# Substitutions in a minibinder against an M15 family metallopeptidase

The target is an M15 family metallopeptidase from *Deinococcus*.

Target sequence: MRFKPLFRRMYGITAAQVQKSLTTVKWFGQPLKVTRINGVDRSLRAMAAELERSPEFQPFVSPSAGTFLWRTIAGTPRLSVHSFGGAIDLNVARSSYWAWNGCQEGQRGIVYRNAFPLALVQVFERHGWIWGGRWYYHDTMHFEYRPELTGAEACQQRP

Starting binder, 89 residues: NRVERLEDRGFEINQRINELIQYLKEEGPSERAVRMIRVLYRLLQRASEFFNEADRIKDNPTEEDIERLERMLDRIERALERVIKAVEQ

Every structure and effect described here is computed by a structural model, not measured; the predictions are likely to hold but remain unverified.

## Asparagine in place of Leu44

The first candidate puts asparagine in place of Leu44 in the binder's second helix. The predicted change in binding is a decrease, so the starting design remains the reference. Leu44 rests against Ala65, in a loop of the target. The model does not place Asn44 with confidence, and that contact is no longer seen. A likely reason is polarity: an amide is a poorer partner than leucine for a small nonpolar residue.

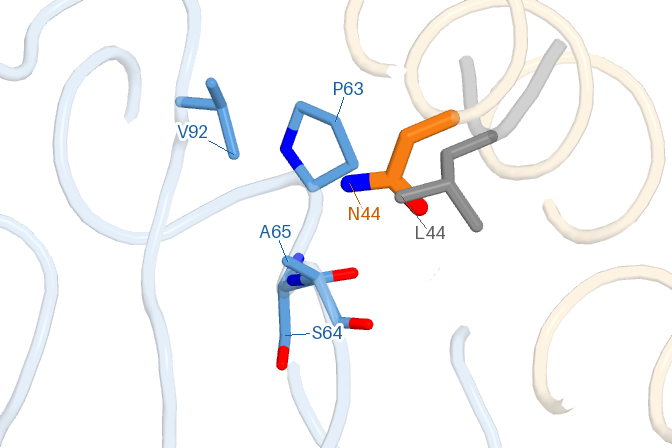
Asparagine in place of Leu44, with the old side chain gray, the new one orange, and target residues Pro63, Ser64, Ala65 and Val92 blue. These views use one predicted model apiece and draw its polar contacts as dashes; the description keeps to bonds found in a majority of the models.

## Isoleucine in place of Tyr41

This candidate carries isoleucine in place of Tyr41, also in the second helix. With the substitution, the overall complex is predicted to be more loosely bound, and the reference stands. Tyr41 touches a run of target loop residues, Pro63, Asn91, Val92 and Ala93, and hydrogen-bonds to Asn91. Ile41 has no reliably modelled position. Its side chain cannot form a hydrogen bond, which probably matters beside the polar Asn91.

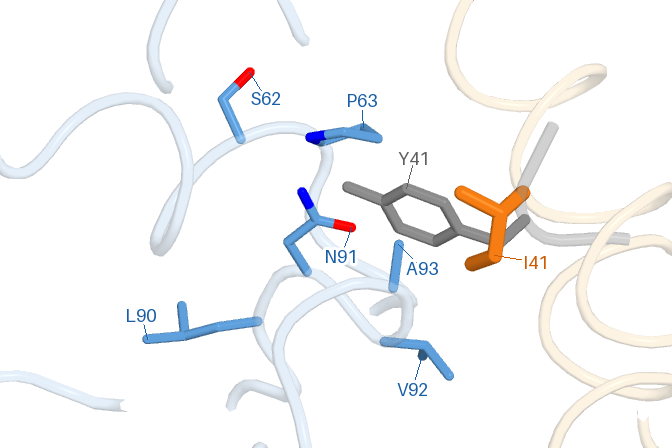
Isoleucine in place of Tyr41, shown with target residues Ser62, Pro63, Leu90, Asn91, Val92 and Ala93.

## Histidine in place of Gln22

Here histidine stands in place of Gln22 in the binder's first helix. Of the two, the better predicted binder is the reference, which is kept. Gln22 lies along the target's Leu69 and Arg71 and hydrogen-bonds to Asp89. In the model, His22 settles into no dependable placement, so none of these contacts can be counted on. The loss of both the packing and the hydrogen bond plausibly accounts for the result.

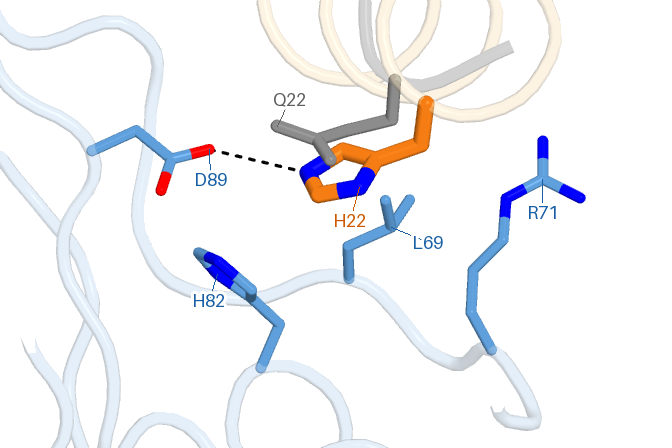
Histidine in place of Gln22, shown with target residues Leu69, Arg71, His82 and Asp89.

## Glutamine in place of Glu19

The next substitution is glutamine in place of Glu19, also on the first helix. Engineered into the reference, it is predicted to preserve binding, and the reference does not change. Glu19 packs against the target's Leu69, and Gln19 does the same. The two side chains are similar in size and differ in charge. Since Leu69 is nonpolar, the charge probably contributes little here.

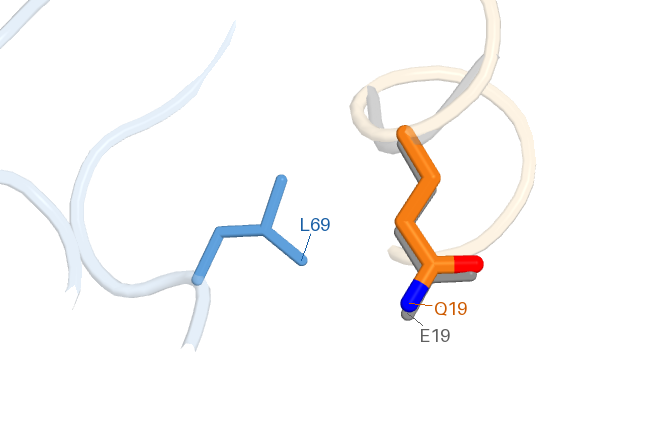
Glutamine in place of Glu19, shown with target residue Leu69.

## Asparagine in place of Gln22

This candidate returns to position 22 with asparagine in place of Gln22. The predicted change in binding is a decrease, and the reference is retained. Asparagine keeps the amide group of glutamine on a shorter side chain. The contacts of Gln22 with Leu69, Arg71 and Asp89 are not recovered, because the model gives Asn22 no trusted position. The shorter reach is a reasonable explanation, since the chemical group itself is unchanged.

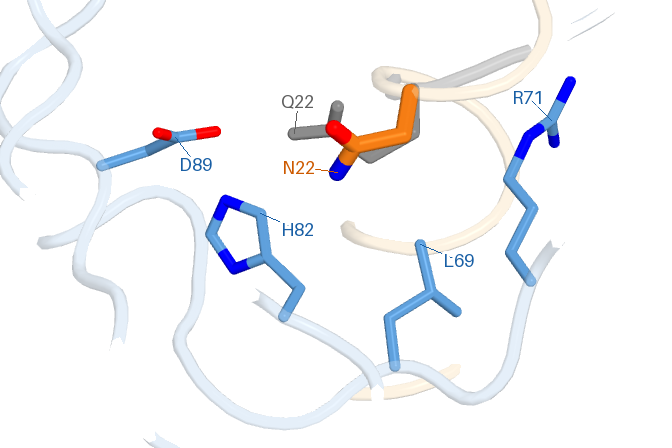
Asparagine in place of Gln22, shown with target residues Leu69, Arg71, His82 and Asp89.

## Asparagine in place of Tyr41

Position 41 is changed again, now with asparagine in place of Tyr41. With this substitution, the overall complex is predicted to be more tightly bound, and the candidate becomes the reference. Asn41 keeps the hydrogen bond to the target's Asn91 and the packing against Val92, while the contacts with Pro63 and Ala93 disappear. Retaining a polar partner for Asn91 may explain why asparagine fares better than isoleucine. The contacts do not show why it also surpasses tyrosine, which makes more of them.

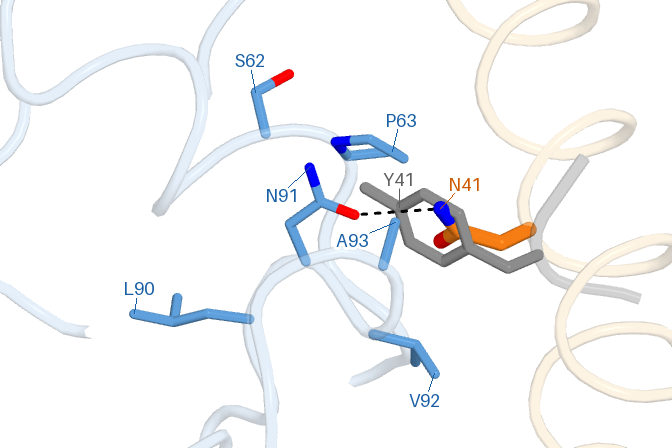
Asparagine in place of Tyr41, shown with target residues Ser62, Pro63, Leu90, Asn91, Val92 and Ala93.

## Isoleucine in place of Val34

Isoleucine now takes the place of Val34, near the start of the second helix. Of the two, neither is predicted to be the better binder, and the reference carrying Asn41 is kept. Val34 sits against Trp100, in a helix of the target, and Ile34 makes the same contact. Both side chains are branched and nonpolar, so the exchange probably alters little; the extra carbon brings no new contact.

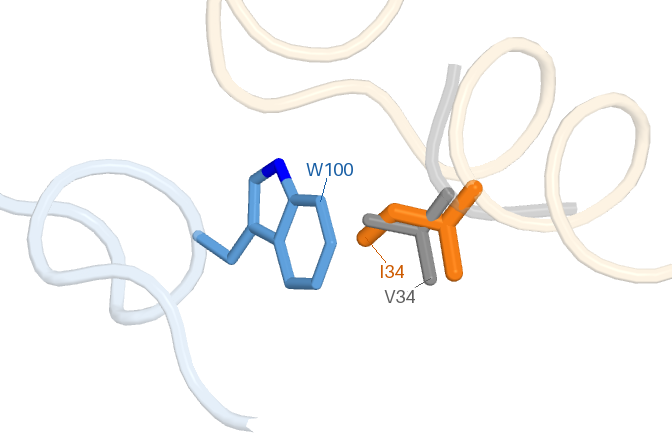
Isoleucine in place of Val34, shown with target residue Trp100.

## Phenylalanine in place of Leu44

This candidate has phenylalanine in place of Leu44. Engineered into the reference, the substitution is predicted to loosen binding by a large margin, and it is not carried forward. In the current reference, Leu44 packs on the target's Pro63; Phe44 touches both Pro63 and Ala65. Elsewhere, the binder's Asn18 loses its packing on Ala65, while the backbone of Lys25 gains a hydrogen bond to Tyr97. The bulkier ring may displace Asn18, but the contacts alone do not account for so large a drop.

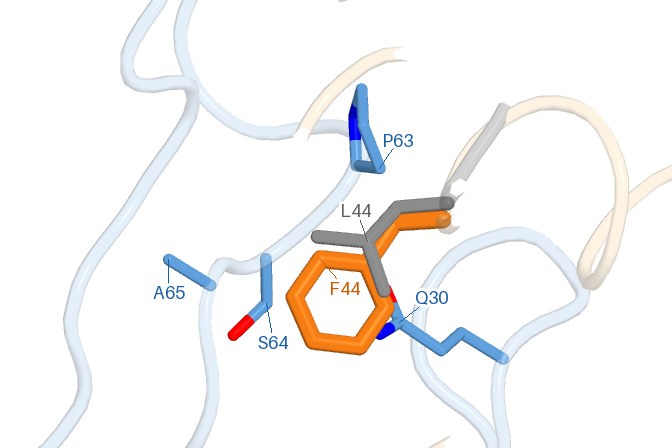
Phenylalanine in place of Leu44, shown with target residues Gln30, Pro63, Ser64 and Ala65.

## Isoleucine in place of Lys25

Isoleucine is placed at position 25 of the first helix, in place of lysine. The predicted change in binding is a decrease, leaving the reference as it was. Lys25 forms salt bridges with two acidic target residues, Asp89 and Asp139, and packs on Tyr97, Trp100 and Met141. Ile25 keeps only the contact with Met141. Nearby, Glu26 loses its hydrogen bond to the backbone of Ala74, while Pro29 gains packing on Trp100. Loss of the positive charge facing two aspartates is the likeliest cause.

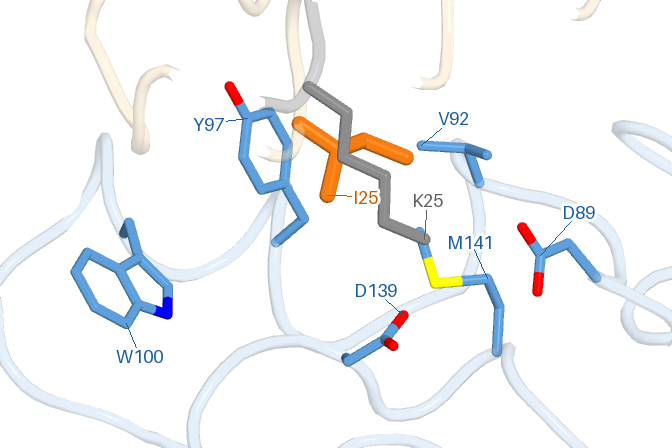
Isoleucine in place of Lys25, shown with target residues Asp89, Val92, Tyr97, Trp100, Asp139 and Met141.

## Glutamine in place of Asn14

This candidate has glutamine in place of Asn14, early in the first helix. With it, the overall complex is predicted to be more tightly bound, and the reference now carries Gln14 together with Asn41. Asn14 comes only marginally close to the target's Gln30. Gln14 hydrogen-bonds to Gln30 and to the backbone of Pro31, both in a strand. The amide is the same in each case, so the gain probably comes from the longer side chain.

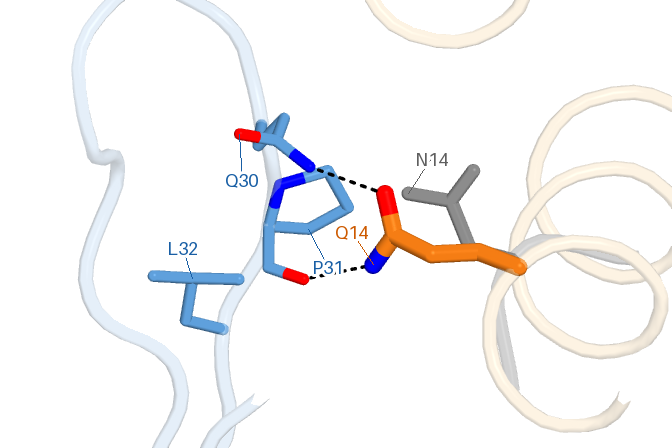
Glutamine in place of Asn14, shown with target residues Gln30, Pro31 and Leu32.

## Histidine in place of Gln22, in the updated reference

Histidine is tried once more in place of Gln22, this time alongside Gln14 and Asn41. Of the two, neither is predicted to bind better, and the reference keeps Gln22. His22 now holds the packing on the target's Leu69 and Arg71 but lacks the hydrogen bond to Asp89. Compared with the earlier histidine candidate, the retained packing may be what limits the damage. Why histidine is better placed in this background is not clear from the contacts.

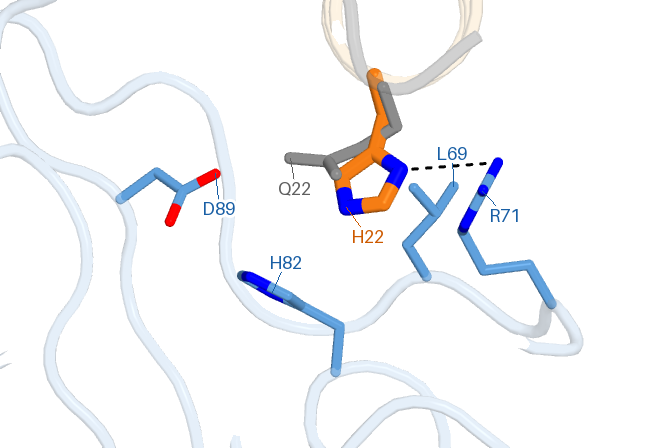
Histidine in place of Gln22 in the updated reference, shown with target residues Leu69, Arg71, His82 and Asp89.

## Valine in place of Phe51

The substitution here is valine in place of Phe51 in the second helix. Engineered into the reference, it is predicted to loosen binding greatly, and Phe51 stays. The aromatic ring of Phe51 packs on the target's Pro31. Val51 has no confidently modelled pose, and the contact is lost with it. Valine is nonpolar too, so the missing size and aromatic surface are the probable reason.

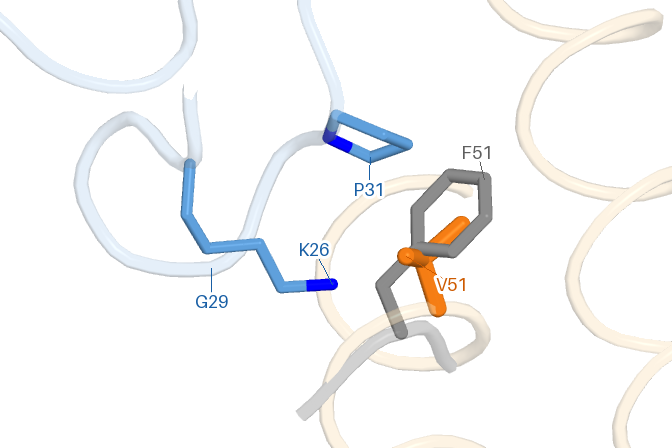
Valine in place of Phe51, laid onto the earlier design's pose, with target residues Lys26, Gly29 and Pro31.

## Valine in place of Glu26

Next, valine replaces Glu26 in the first helix. The predicted change in binding is none, so the reference is unaltered. Glu26 forms a salt bridge with the target's Arg71 and packs on Ala74. Val26 gives up the charge pairing but still packs on Ala74. The nonpolar contact may compensate for the lost salt bridge, which in any case does not appear essential in the model.

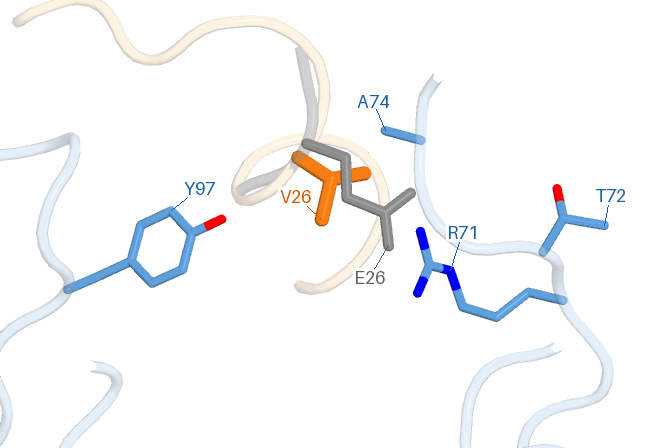
Valine in place of Glu26, shown with target residues Arg71, Thr72, Ala74 and Tyr97.

## Threonine in place of Glu26

Threonine is now tested in place of Glu26. With this substitution, the overall complex is predicted to be just as tightly bound, and the reference again keeps Glu26. Thr26 hydrogen-bonds to the target's Arg71 but no longer packs on Ala74. It therefore keeps a polar link where valine keeps a nonpolar one. Either seems to be enough, which suggests a tolerant position.

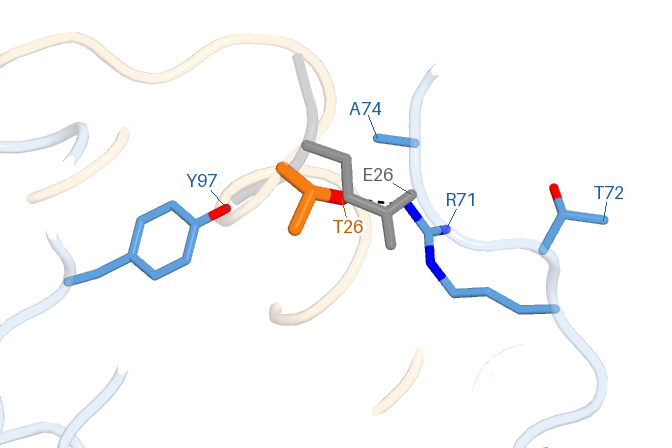
Threonine in place of Glu26, shown with target residues Arg71, Thr72, Ala74 and Tyr97.

## Phenylalanine in place of Asn18

This candidate has phenylalanine in place of Asn18 in the first helix. Of the two, the better predicted binder is the candidate, which becomes the reference with Gln14, Phe18 and Asn41. Asn18 packs on the target's Ala65 and Gly66, and Phe18 touches the same two loop residues. The list of contacts does not change, so the benefit must be inferred: a larger nonpolar side chain probably covers these small residues better than an amide does.

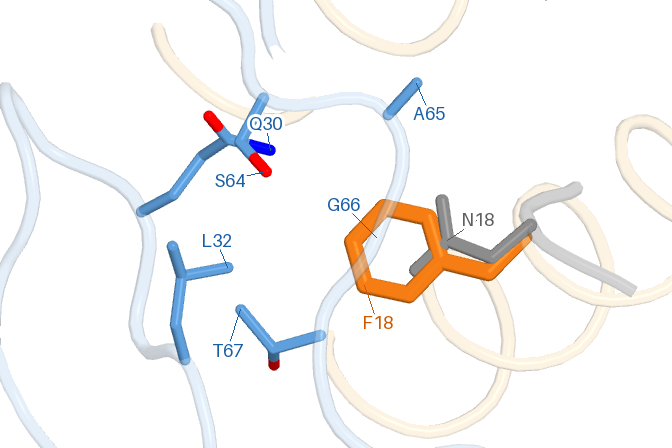
Phenylalanine in place of Asn18, shown with target residues Gln30, Leu32, Ser64, Ala65, Gly66 and Thr67.

## Isoleucine in place of Gln45

Isoleucine is placed in the second helix in place of Gln45. Engineered into the reference, it is predicted to preserve binding, and Gln45 is retained. Gln45 packs on the target's Pro63, as does Ile45. Glutamine makes no hydrogen bond to the target here, so there is probably little polar interaction to lose.

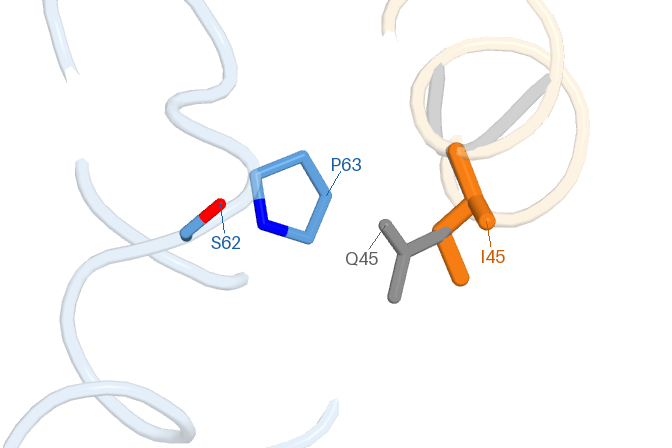
Isoleucine in place of Gln45, shown with target residues Ser62 and Pro63.

## Threonine in place of Asp55

This candidate carries threonine in place of Asp55, farther along the second helix. The predicted change in binding is none, and the reference stands. Asp55 forms a salt bridge with the target's Lys26; Thr55 replaces it with a hydrogen bond to the same lysine. Elsewhere, the binder's Glu26 gains packing on Ile73. A neutral polar group seems to serve about as well as a negative charge here.

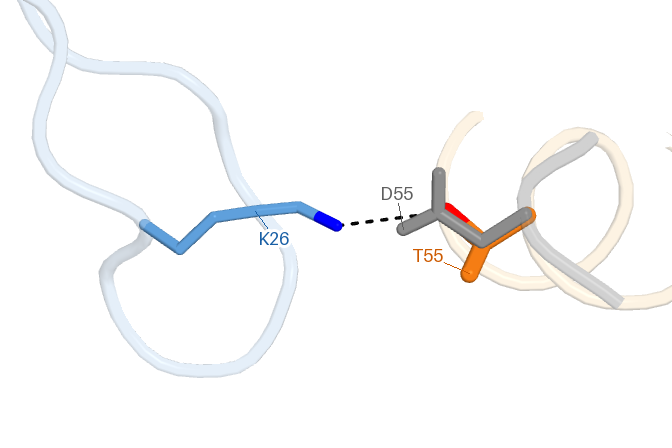
Threonine in place of Asp55, shown with target residue Lys26.

## Final design

The best design overall is the reference after the last candidate. It differs from the start by Gln14, Phe18 and Asn41, and it is predicted to bind far better than the starting design, through a confidently modelled interface.

Final binder: NRVERLEDRGFEIQQRIFELIQYLKEEGPSERAVRMIRVLNRLLQRASEFFNEADRIKDNPTEEDIERLERMLDRIERALERVIKAVEQ

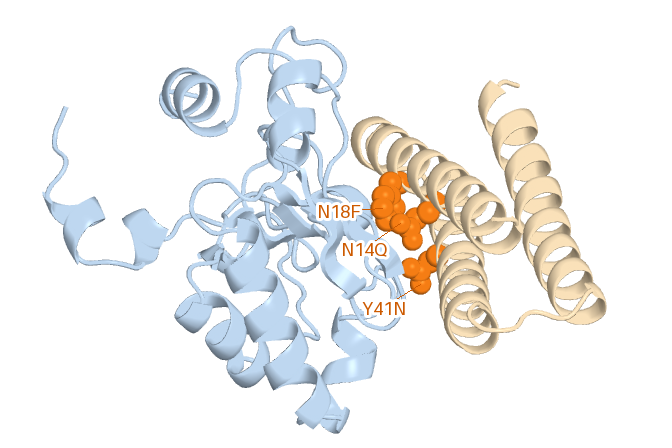
The whole final complex, with the target pale blue, the binder pale orange, and the side chains that differ from the start as orange spheres.

## What this target wants from a binder

The predictions favor two helices that match a mixed surface. On the first helix, position 14 favors a glutamine long enough to reach Gln30 and the backbone of Pro31, and position 18 favors phenylalanine against Ala65 and Gly66. Position 25 calls for a positive charge facing Asp89 and Asp139; isoleucine is predicted to be worse there. Position 22 favors a side chain that keeps its packing on Leu69 and Arg71. Glutamine does so throughout, asparagine does not, and histidine depends on the background.

On the second helix, position 51 favors a large aromatic side chain against Pro31, and valine is a poor substitute. Position 44 favors leucine near Pro63 and Ala65: both polar asparagine and bulkier phenylalanine are predicted to weaken binding. Position 41 favors asparagine, a small polar residue that can hydrogen-bond to Asn91, ahead of tyrosine and isoleucine, though its edge over tyrosine is unexplained.

Other positions are more forgiving. Position 19 tolerates the loss of its charge, position 34 accepts either valine or isoleucine against Trp100, and position 45 seems to need only some contact with Pro63. Positions 26 and 55 can exchange a salt bridge for other contacts at no predicted cost. What to avoid, then, is removing the charge at 25, shortening the side chain at 22, trimming the ring at 51, or replacing the leucine at 44.